Shaping a minibinder against a carboxypeptidase regulatory-like domain

A protein surface made of strands and loops poses a mixed chemical problem. Exposed leucines, isoleucines and valines invite burial, but they lie among backbone groups and charged side chains that are costly to strip of water. The carboxypeptidase regulatory-like domain protein from Calidithermus, represented here by what may be a single domain, offers such a surface.

The target sequence is: MAGVLAACGGGGGASGGEIQGSVRAPAGGSAAGSRVIACFVEGNQCNAQSPNTRATVVGANGAYNLSLAAGQYVVLAIKDVDGSGSLTAGDYGGIYTEGGKVVAVSPPKAGVNIQMEVLTEDSGLRAQGLEGIPSR

The starting design, an 88-residue minibinder with three helices, is: SSSYVRRLLRFFLAYYRLMRRVEEEEEGGEGGSEEAFIEALAFAFNFMANVLFVLERRGEEPTEEAMERVMRRNAEAHLRAFRRRLRA

Here is the predicted structure of the unmutated complex.
């Protein structure tokens, strides 16, 4: 899993900047109104609670722009297709990859393009298997 | 490539839905703000990224079985952190 970490350190990303790119929907769908989330990488994880973790809305043409502090980010795109306010099967999701692997990016960077797929309920995690994890 | 990403997205959705059940238990099903939706997505994404980092450190390929194993081991602690966030 060598492609997940942005090992280079602060030298390349010291000043921060923008990431830019496009989001594409599955065939027959629209990417407009999707959300792009850049999750700030700290050590061996991305930190959802970091003030560096930012999100933006994808424009009508599928384009987006995010201003980010210096650092490394893993980037996700999500669309709530039916407007339910929750993410369910049938909605869209995608993750930024290079060479078929999830990689972190360091601003500034153009061409951070994400192809979304239709999300399905048939995951590798059985719902029953997750039922055994304490939720109480 | 698409198989790898598809597996990650399935895990992401499954974990997000588990987190939604926890949220309903703590808040009585009162979702709805855009900010809350984005934060929940970022938390689920954080969990998925952590699973990948654990597998990378162990030199394991992110097969469905390997990801499922790591998720089961780490989900309890992550969900406790999420509950603390909801109560803060």
């Amino acid at each position: 899993m060598a492609g997940v970490l942005a090992a280079c350190g602060g030298g390349g990303g010291a000043s921060g900047g923008e990431i830019q790119g496009s989001v594409r929907a599955p065939a027959g769908g629209s990417a407009a109104g999707s959300r792009v989330i850049a999750c700030f990488v700290e050590g061996n994880q991305c930190n959802a609670q970091s003030p560096n973790t930012r999100a933006t809305v994808v424009g009508a043409n599928g384009a987006y722009n995010l201003s980010l502090a210096a650092g490394q980010y893993v980037v996700l795109a999500i669309k709530d297709v039916d407007g339910s306010g929750s993410l369910t099967a049938g909605d869209y999701g995608g993750i930024y990859t290079e060479g078929g692997k999830v990689v972190a990016v360091s601003p500034p960077k153009a061409g951070v393009n994400i192809q979304m797929e239709v999300l399905t309920e048939d995951s590798g995690l059985r719902a029953q298997g997750l039922e055994g994890i304490p939720s109480r | 490539s698409s198989s790898y990403v598809r597996r990650l997205l399935r895990f992401f959705l499954a974990y997000y839905r588990l987190m939604r059940r926890v949220e309903e238990e703590e808040e009585g099903g009162e979702g709805g703000s855009e900010e809350a939706f984005i934060e929940a997505l970022a938390f689920a994404f954080n969990f998925m990224a952590n699973v990948l980092f654990v597998l990378e450190r162990r030199g394991e390929e992110p097969t469905e079985e390997a990801m499922e194993r790591v998720m089961r081991r780490n989900a309890e602690a992550h969900l406790r952190a999420f509950r603390r966030r909801l109560r803060a």

All structures and binding effects described here come from computed models of the complex, not from measurement. Each step makes one or more mutations in the binder and is compared with the template, the best design up to that point.

At the outset, the binder's first helix lays Leu9, Phe12 and Leu13 across a largely nonpolar patch that includes the target's Leu76, Leu87, Ile95 and Leu119. The second helix adds the binder's Phe37, Leu41 and Phe45, while the third reaches the target's C-terminal tail.

The first step changes glutamate 56 to aspartate in the second helix, where the glutamate only brushes the target's N-terminal residues Ala2 to Leu5. With this mutation, the predicted affinity falls. The aspartate makes no lasting contact with the target. Its shorter reach and weaker helix preference may both matter, but so faint a contact explains little.

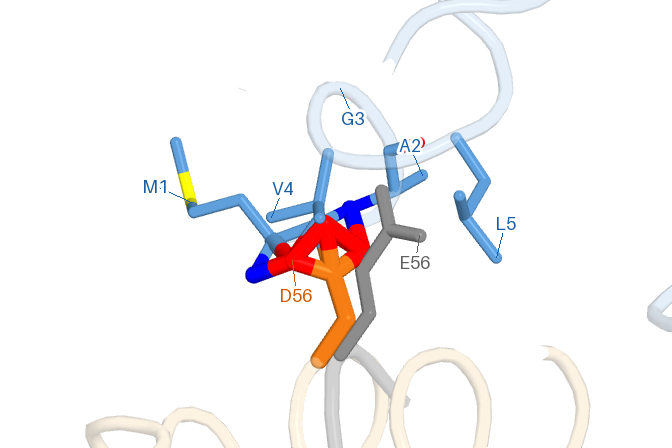
Glutamate 56 to aspartate beside the target's Met1 to Leu5, with the old side chain gray, the new one orange and the target's residues blue. Only one of the repeated predictions is pictured each time, with dashes for its possible hydrogen bonds; the discussion ignores those that don't recur across predictions.

The next step combines alanine 14 to leucine, glutamate 61 to leucine and alanine 75 to glycine. In the template, Ala14 grazes the target's Leu130, Glu61 lies in a loop without a steady contact, and Ala75 rests on the target's Ile133. For predicted binding, the combination is strongly detrimental. Leu14 finds the target's Leu125, but neither Leu61 nor Gly75 engages the target, and the binder's Tyr4, Phe12 and Phe45 each lose some packing. Glycine may loosen the third helix, or the larger leucine may displace the first.

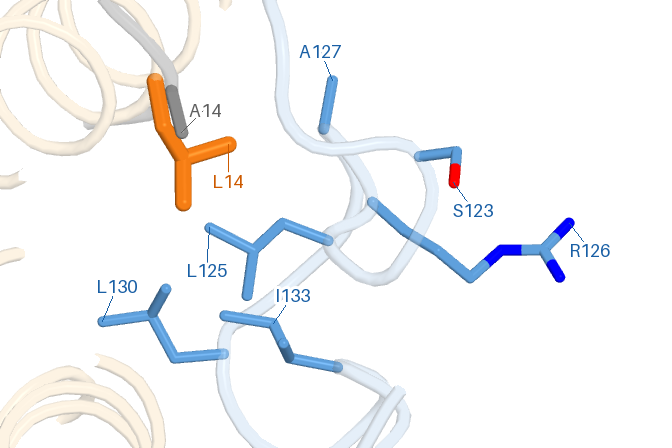
Alanine 14 to leucine near the target's Leu125, Leu130 and Ile133.

Arginine 17 to glutamine, arginine 20 to tyrosine and asparagine 50 to leucine follow together. The arginines lightly touch the target's loop from Ser86 to Thr88, and the asparagine skims its Asn44 and Gln45. The result is probably a worse binder in the model. Tyr20 settles on the target's Ser86, while Gln17 and Leu50 remain marginal. The binder shifts, and its Leu8 and Leu9 come off the target's Ile95, so new contacts at the rim seem a poor exchange for central packing.

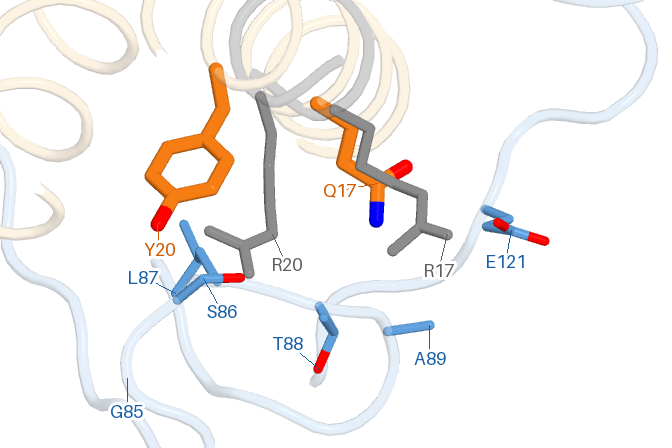
Arginine 17 to glutamine and arginine 20 to tyrosine beside the target's Gly85 to Ala89 and Glu121.

The fourth step makes phenylalanine 45 to tryptophan, leucine 52 to lysine and arginine 72 to lysine. Phe45 sits against the target's Cys39, Val74, Val75, Leu76 and Ile95. Leu52 covers the target's Val4 and Val102, and Arg72 hydrogen bonds to the backbone of its Gly129. The set amounts to a downgrade in predicted binding. The binder moves, leaving Trp45 on the target's Val74 and Val102, Lys52 without a partner and Lys72 without the hydrogen bond. The indole may be too large for the phenyl ring's site, though placing a charge at position 52 could also be responsible.

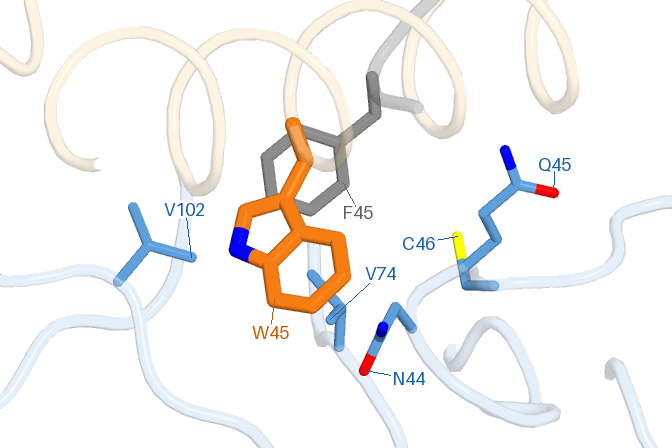
Phenylalanine 45 to tryptophan near the target's Cys46, Val74 and Val102, with the old binder laid onto the new pose.

Leucine 13 to glutamate alters a first-helix residue that nestles among the target's Leu87, Thr88, Ala89 and Leu119. This variant shows much poorer predicted binding, and the model cannot place it on the target with confidence. A carboxylate here would probably have to shed water against nonpolar side chains, with no positive charge to compensate.

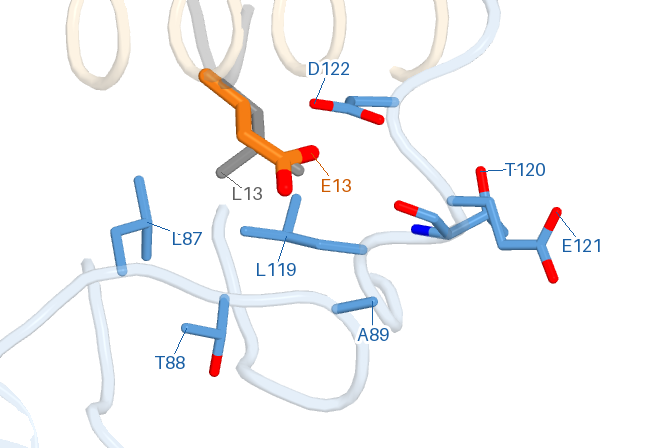
Leucine 13 to glutamate among the target's Leu87, Thr88, Ala89 and Leu119.

Another step joins serine 1 to tyrosine, alanine 14 to phenylalanine and arginine 57 to threonine. Ser1 has no regular partner, while Ala14 and Arg57 lightly touch the target's Leu130 and Asn44, respectively. The variant is expected to bind far more loosely than the template. No reliable complex emerges, so there are no contacts to interpret. This is the second large loss involving a bulky residue at position 14, which hints at limited room, although neither case isolates it.

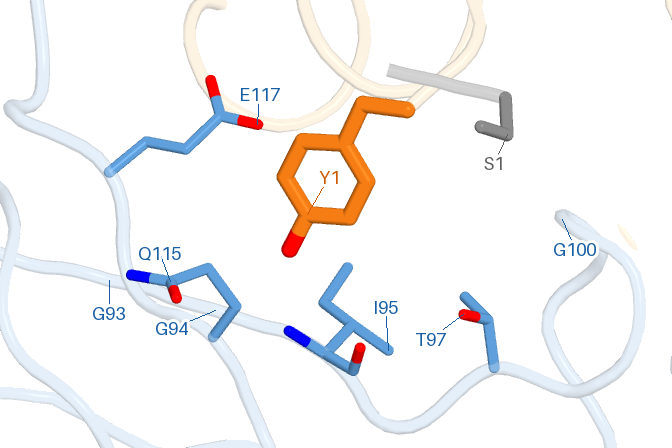
Serine 1 to tyrosine, with the variant laid onto the earlier design's pose and the target's Thr97, Gly100, Gln115 and Glu117 among the residues drawn.

Arginine 83 to glutamate reverses a charge on the third helix, where the arginine lies against the target's Ser135 and hydrogen bonds to its backbone. With this reversal, the computed affinity drops. Glu83 only skims the target's Pro134 to Arg136, and the salt bridge from the binder's Arg21 to the target's Glu131 also disappears. A likely reason is that arginine can donate a hydrogen bond to a backbone carbonyl, whereas a carboxylate cannot.

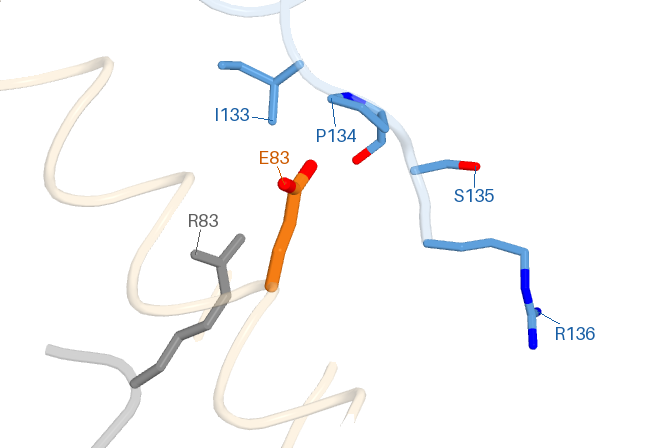
Arginine 83 to glutamate beside the target's Ile133 to Arg136, with the old binder laid onto the new pose.

The eighth step introduces arginine 10 to glutamine, valine 22 to serine and glutamate 25 to serine, all in the first helix. Arg10 leans on the target's Asp122, while Val22 grazes its Ser135 and Glu25 hydrogen bonds to that same serine. For predicted binding, the change is about neutral. Gln10 hydrogen bonds to the target's Thr120, Ser22 stays marginal and Ser25 lets go. The binder's Arg7 gains a salt bridge to the target's Asp122 as its Arg6 loses one to the target's Glu117, suggesting that these polar contacts can be traded.

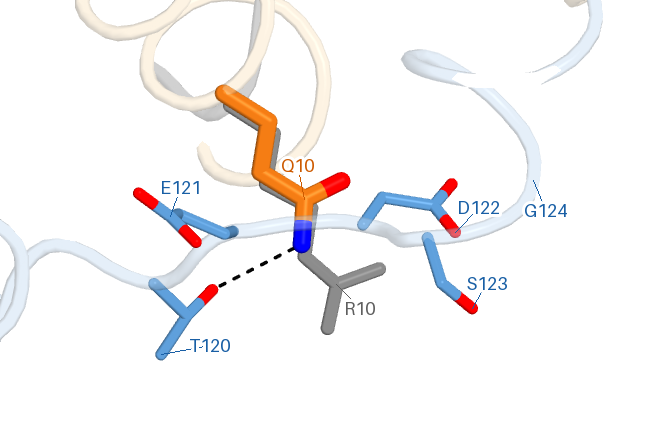
Arginine 10 to glutamine beside the target's Thr120 to Gly124.

Serine 2 to histidine, leucine 9 to serine and arginine 10 to glutamate come next. Ser2 makes no steady contact, Leu9 lies over the target's Gly93, Gly94, Ile95, Glu117 and Leu119, and Arg10 meets its Asp122. The model points to a much worse binder, for which it finds no dependable placement. Serine would leave the leucine's site largely empty, and glutamate would face another acid. Either could account for the loss.

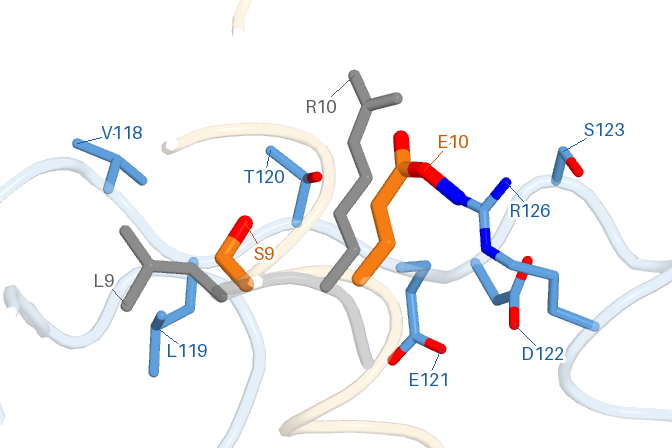
Leucine 9 to serine and arginine 10 to glutamate near the target's Val118 to Ser123.

The following step brings serine 2 to tyrosine, valine 5 to tyrosine and arginine 17 to alanine. Ser2 is free of lasting contacts, Val5 just reaches the target's Thr97, and Arg17 brushes its Leu87 and Thr88. Together they represent a large downgrade in predicted binding, again without a trustworthy complex. The original light contacts do not explain this, although the aromatic rings may crowd the start of the helix against the target.

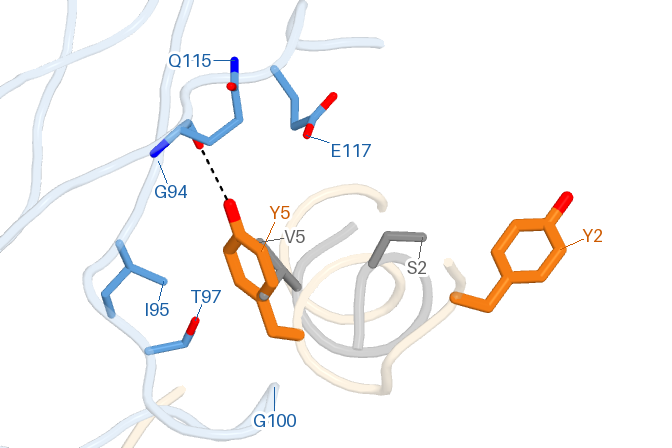
Valine 5 to tyrosine and serine 2 to tyrosine near the target's Ile95, Thr97, Gln115 and Glu117.

Tyrosine 4 to tryptophan enlarges a first-helix ring that rests on the target's Gly100, Lys101 and Val102. The tryptophan variant shows far poorer binding in the prediction. It nevertheless keeps those neighbors and adds a hydrogen bond to the backbone of the target's Gly100. The contacts leave this result unexplained, and they caution against judging a mutation by its hydrogen bonds alone.

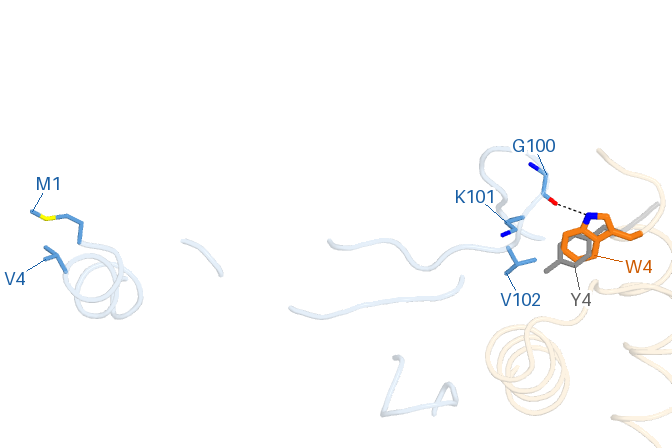
Tyrosine 4 to tryptophan against the target's Gly100, Lys101 and Val102.

Valine 5 to glutamine acts on the adjacent binder residue, whose only contact is a faint one with the target's Thr97. This variant is predicted to bind more tightly, and it becomes the template. Gln5 lies against the target's Gly94 and Glu117 and hydrogen bonds to Glu117 and to the backbones of the target's Ile95 and Gln115. The binder's Arg21 loses its salt bridge. A slender amide that both donates and accepts hydrogen bonds appears well matched to polar groups that valine cannot satisfy.

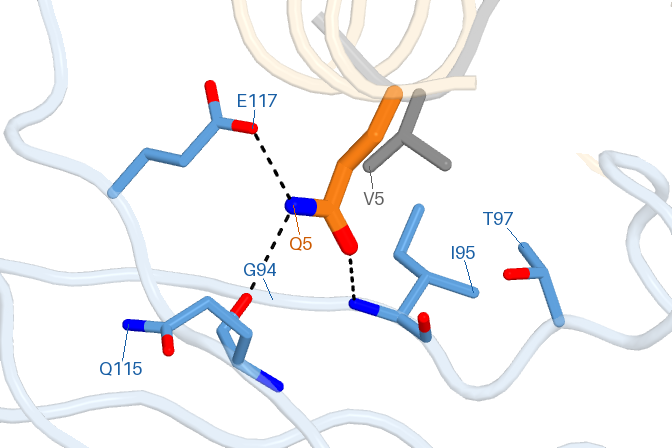
Valine 5 to glutamine among the target's Gly94, Ile95, Thr97, Gln115 and Glu117.

On this template, a step combines leucine 9 to isoleucine, alanine 49 to leucine and glutamate 64 to aspartate. Leu9 covers the target's Gly93 to Ile95 and Leu119, Ala49 grazes its Cys46, and Glu64 sits near the like charge of its Asp122. With these mutations, the predicted affinity falls sharply. Leu49 gains packing on the target's Cys46 and Val74, and Asp64 withdraws from the repulsion. However, Ile9 loses the target's Gly93, and the binder's Gln5 loses its hydrogen bonds to the target's Ile95 and Glu117. Either the altered branching at position 9 or the added bulk at 49 may unseat the first helix.

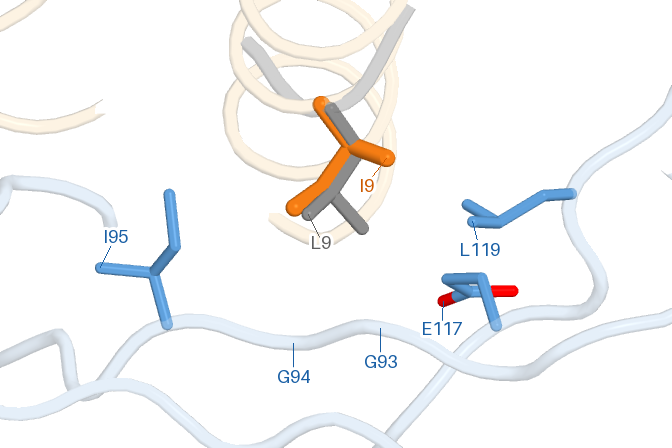
Leucine 9 to isoleucine over the target's Gly93, Gly94, Ile95, Glu117 and Leu119.

Glutamine 5 to arginine is then made with alanine 40 to isoleucine and glutamate 76 to aspartate. Gln5 holds the hydrogen bonds just described, Ala40 has no steady target contact, and Glu76 rests on the target's Pro134. For binding, the combination is predicted to be detrimental. Arg5 meets the target's Thr97 and forms a salt bridge with its Glu117, but makes none of the backbone hydrogen bonds. Ile40 stays unengaged, and Asp76 moves to the target's Ile133. The charge pair may be worth less than the amide's fit, though the accompanying mutations blur the comparison.

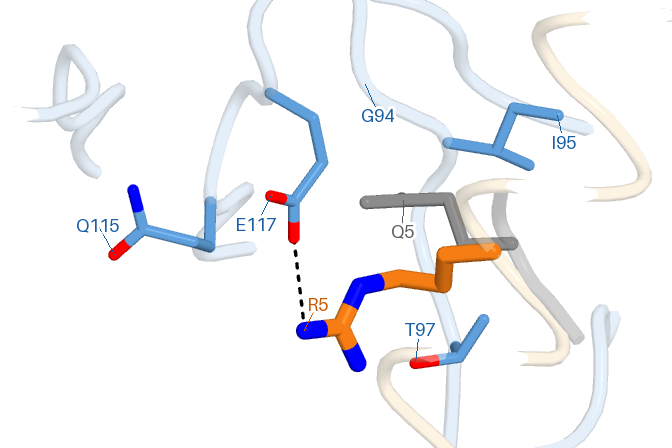
Glutamine 5 to arginine near the target's Ile95, Thr97, Gln115 and Glu117.

Leucine 13 to phenylalanine, glutamate 34 to lysine and alanine 42 to methionine form another step. Leu13 lies on the target's Leu87 to Ala89, Glu34 forms a salt bridge with its Arg35, and Ala42 touches its Ala48. The outcome is probably a much worse binder, as modelled. Phe13 extends to the target's Leu119, which the binder's Leu9 gives up, and Met42 reaches the target's Ile37 and Cys39. Lys34 now confronts the target's Arg35. This repulsion is a plausible cause, but crowding by the larger nonpolar residues cannot be excluded.

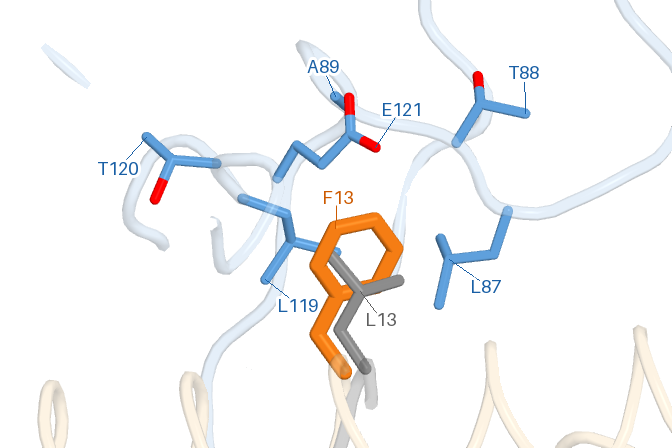
Leucine 13 to phenylalanine beside the target's Leu87 to Ala89 and Leu119 to Glu121.

A further step makes phenylalanine 43 to tryptophan, asparagine 46 to alanine and arginine 72 to glutamate. Phe43 lies on the target's Ala48 and Gln49, Asn46 hydrogen bonds to the backbone of its Cys46, and Arg72 by now only grazes its Ile133. The set is a large upgrade in predicted binding and is carried forward as the template. Trp43 keeps the same partners, Ala46 fits against the target's Cys46, and Glu72 brushes its Ala127. Elsewhere, the binder's Tyr4 gains a hydrogen bond to the backbone of the target's Val102 and its Phe53 packs against the target's Gln45, while its Arg10 loses a salt bridge to the target's Asp122. A broader ring and a small, helix-favoring neighbor may seat the second helix better, but no single mutation can be credited.

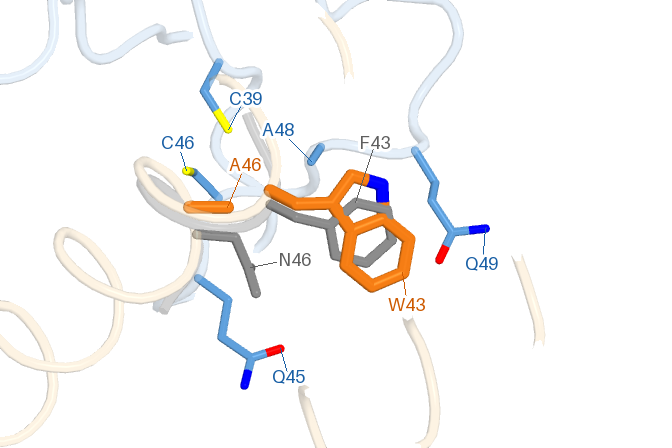
Asparagine 46 to alanine and phenylalanine 43 to tryptophan near the target's Cys39, Gln45, Cys46, Ala48 and Gln49.

Tyrosine 4 to phenylalanine removes the hydroxyl from a ring that now lies on the target's Gly100 to Val102 and hydrogen bonds to the Val102 backbone. This variant shows poorer predicted binding. Phe4 keeps the target's Gly100 and Lys101 but loses Val102 altogether, and a restored salt bridge from the binder's Arg10 does not make up the difference. Taken with the tryptophan result, this suggests that the site favors both the size of tyrosine and the placement of its hydroxyl.

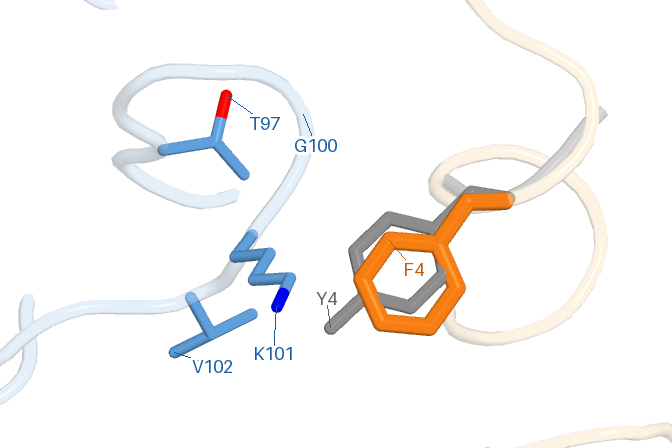
Tyrosine 4 to phenylalanine beside the target's Thr97, Gly100, Lys101 and Val102.

The best design overall thus carries valine 5 to glutamine, phenylalanine 43 to tryptophan, asparagine 46 to alanine and arginine 72 to glutamate. It is predicted to bind far better than the starting design, with a confidently modelled interface.

Its sequence is: SSSYQRRLLRFFLAYYRLMRRVEEEEEGGEGGSEEAFIEALAWAFAFMANVLFVLERRGEEPTEEAMERVMERNAEAHLRAFRRRLRA

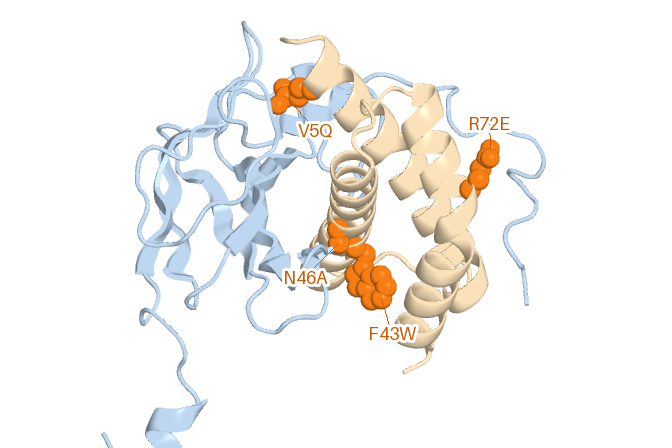
The whole final complex, with the target pale blue, the binder pale orange and the side chains that differ from the start as orange spheres.

For this target, the predictions favor a closely fitted nonpolar center. In the binder, that means leucines at 9 and 13 and phenylalanine at 45, supported by the untested Phe12, Phe37 and Leu41, together covering the target's Leu76, Ile78, Leu87, Ile95 and Leu119. Beside this center, the models prefer side chains that can bond to the target's backbone: tyrosine at binder position 4, glutamine at 5 and arginine at 83. Tryptophan at 43 and alanine at 46 are favored as part of a set with glutamate at 72, and an acid at 34 complements the target's Arg35.

The predictions disfavor a charge at binder position 13, tryptophan or phenylalanine at 4, and shortening the glutamate at 56. Less certainly, because the mutations came in groups, they argue against replacing Leu9, adding bulk at 14 or 45, and putting a positive charge at 34. Polar contacts around binder positions 10, 22 and 25 appear exchangeable, whereas new packing at the rim is not expected to help if it disturbs the center.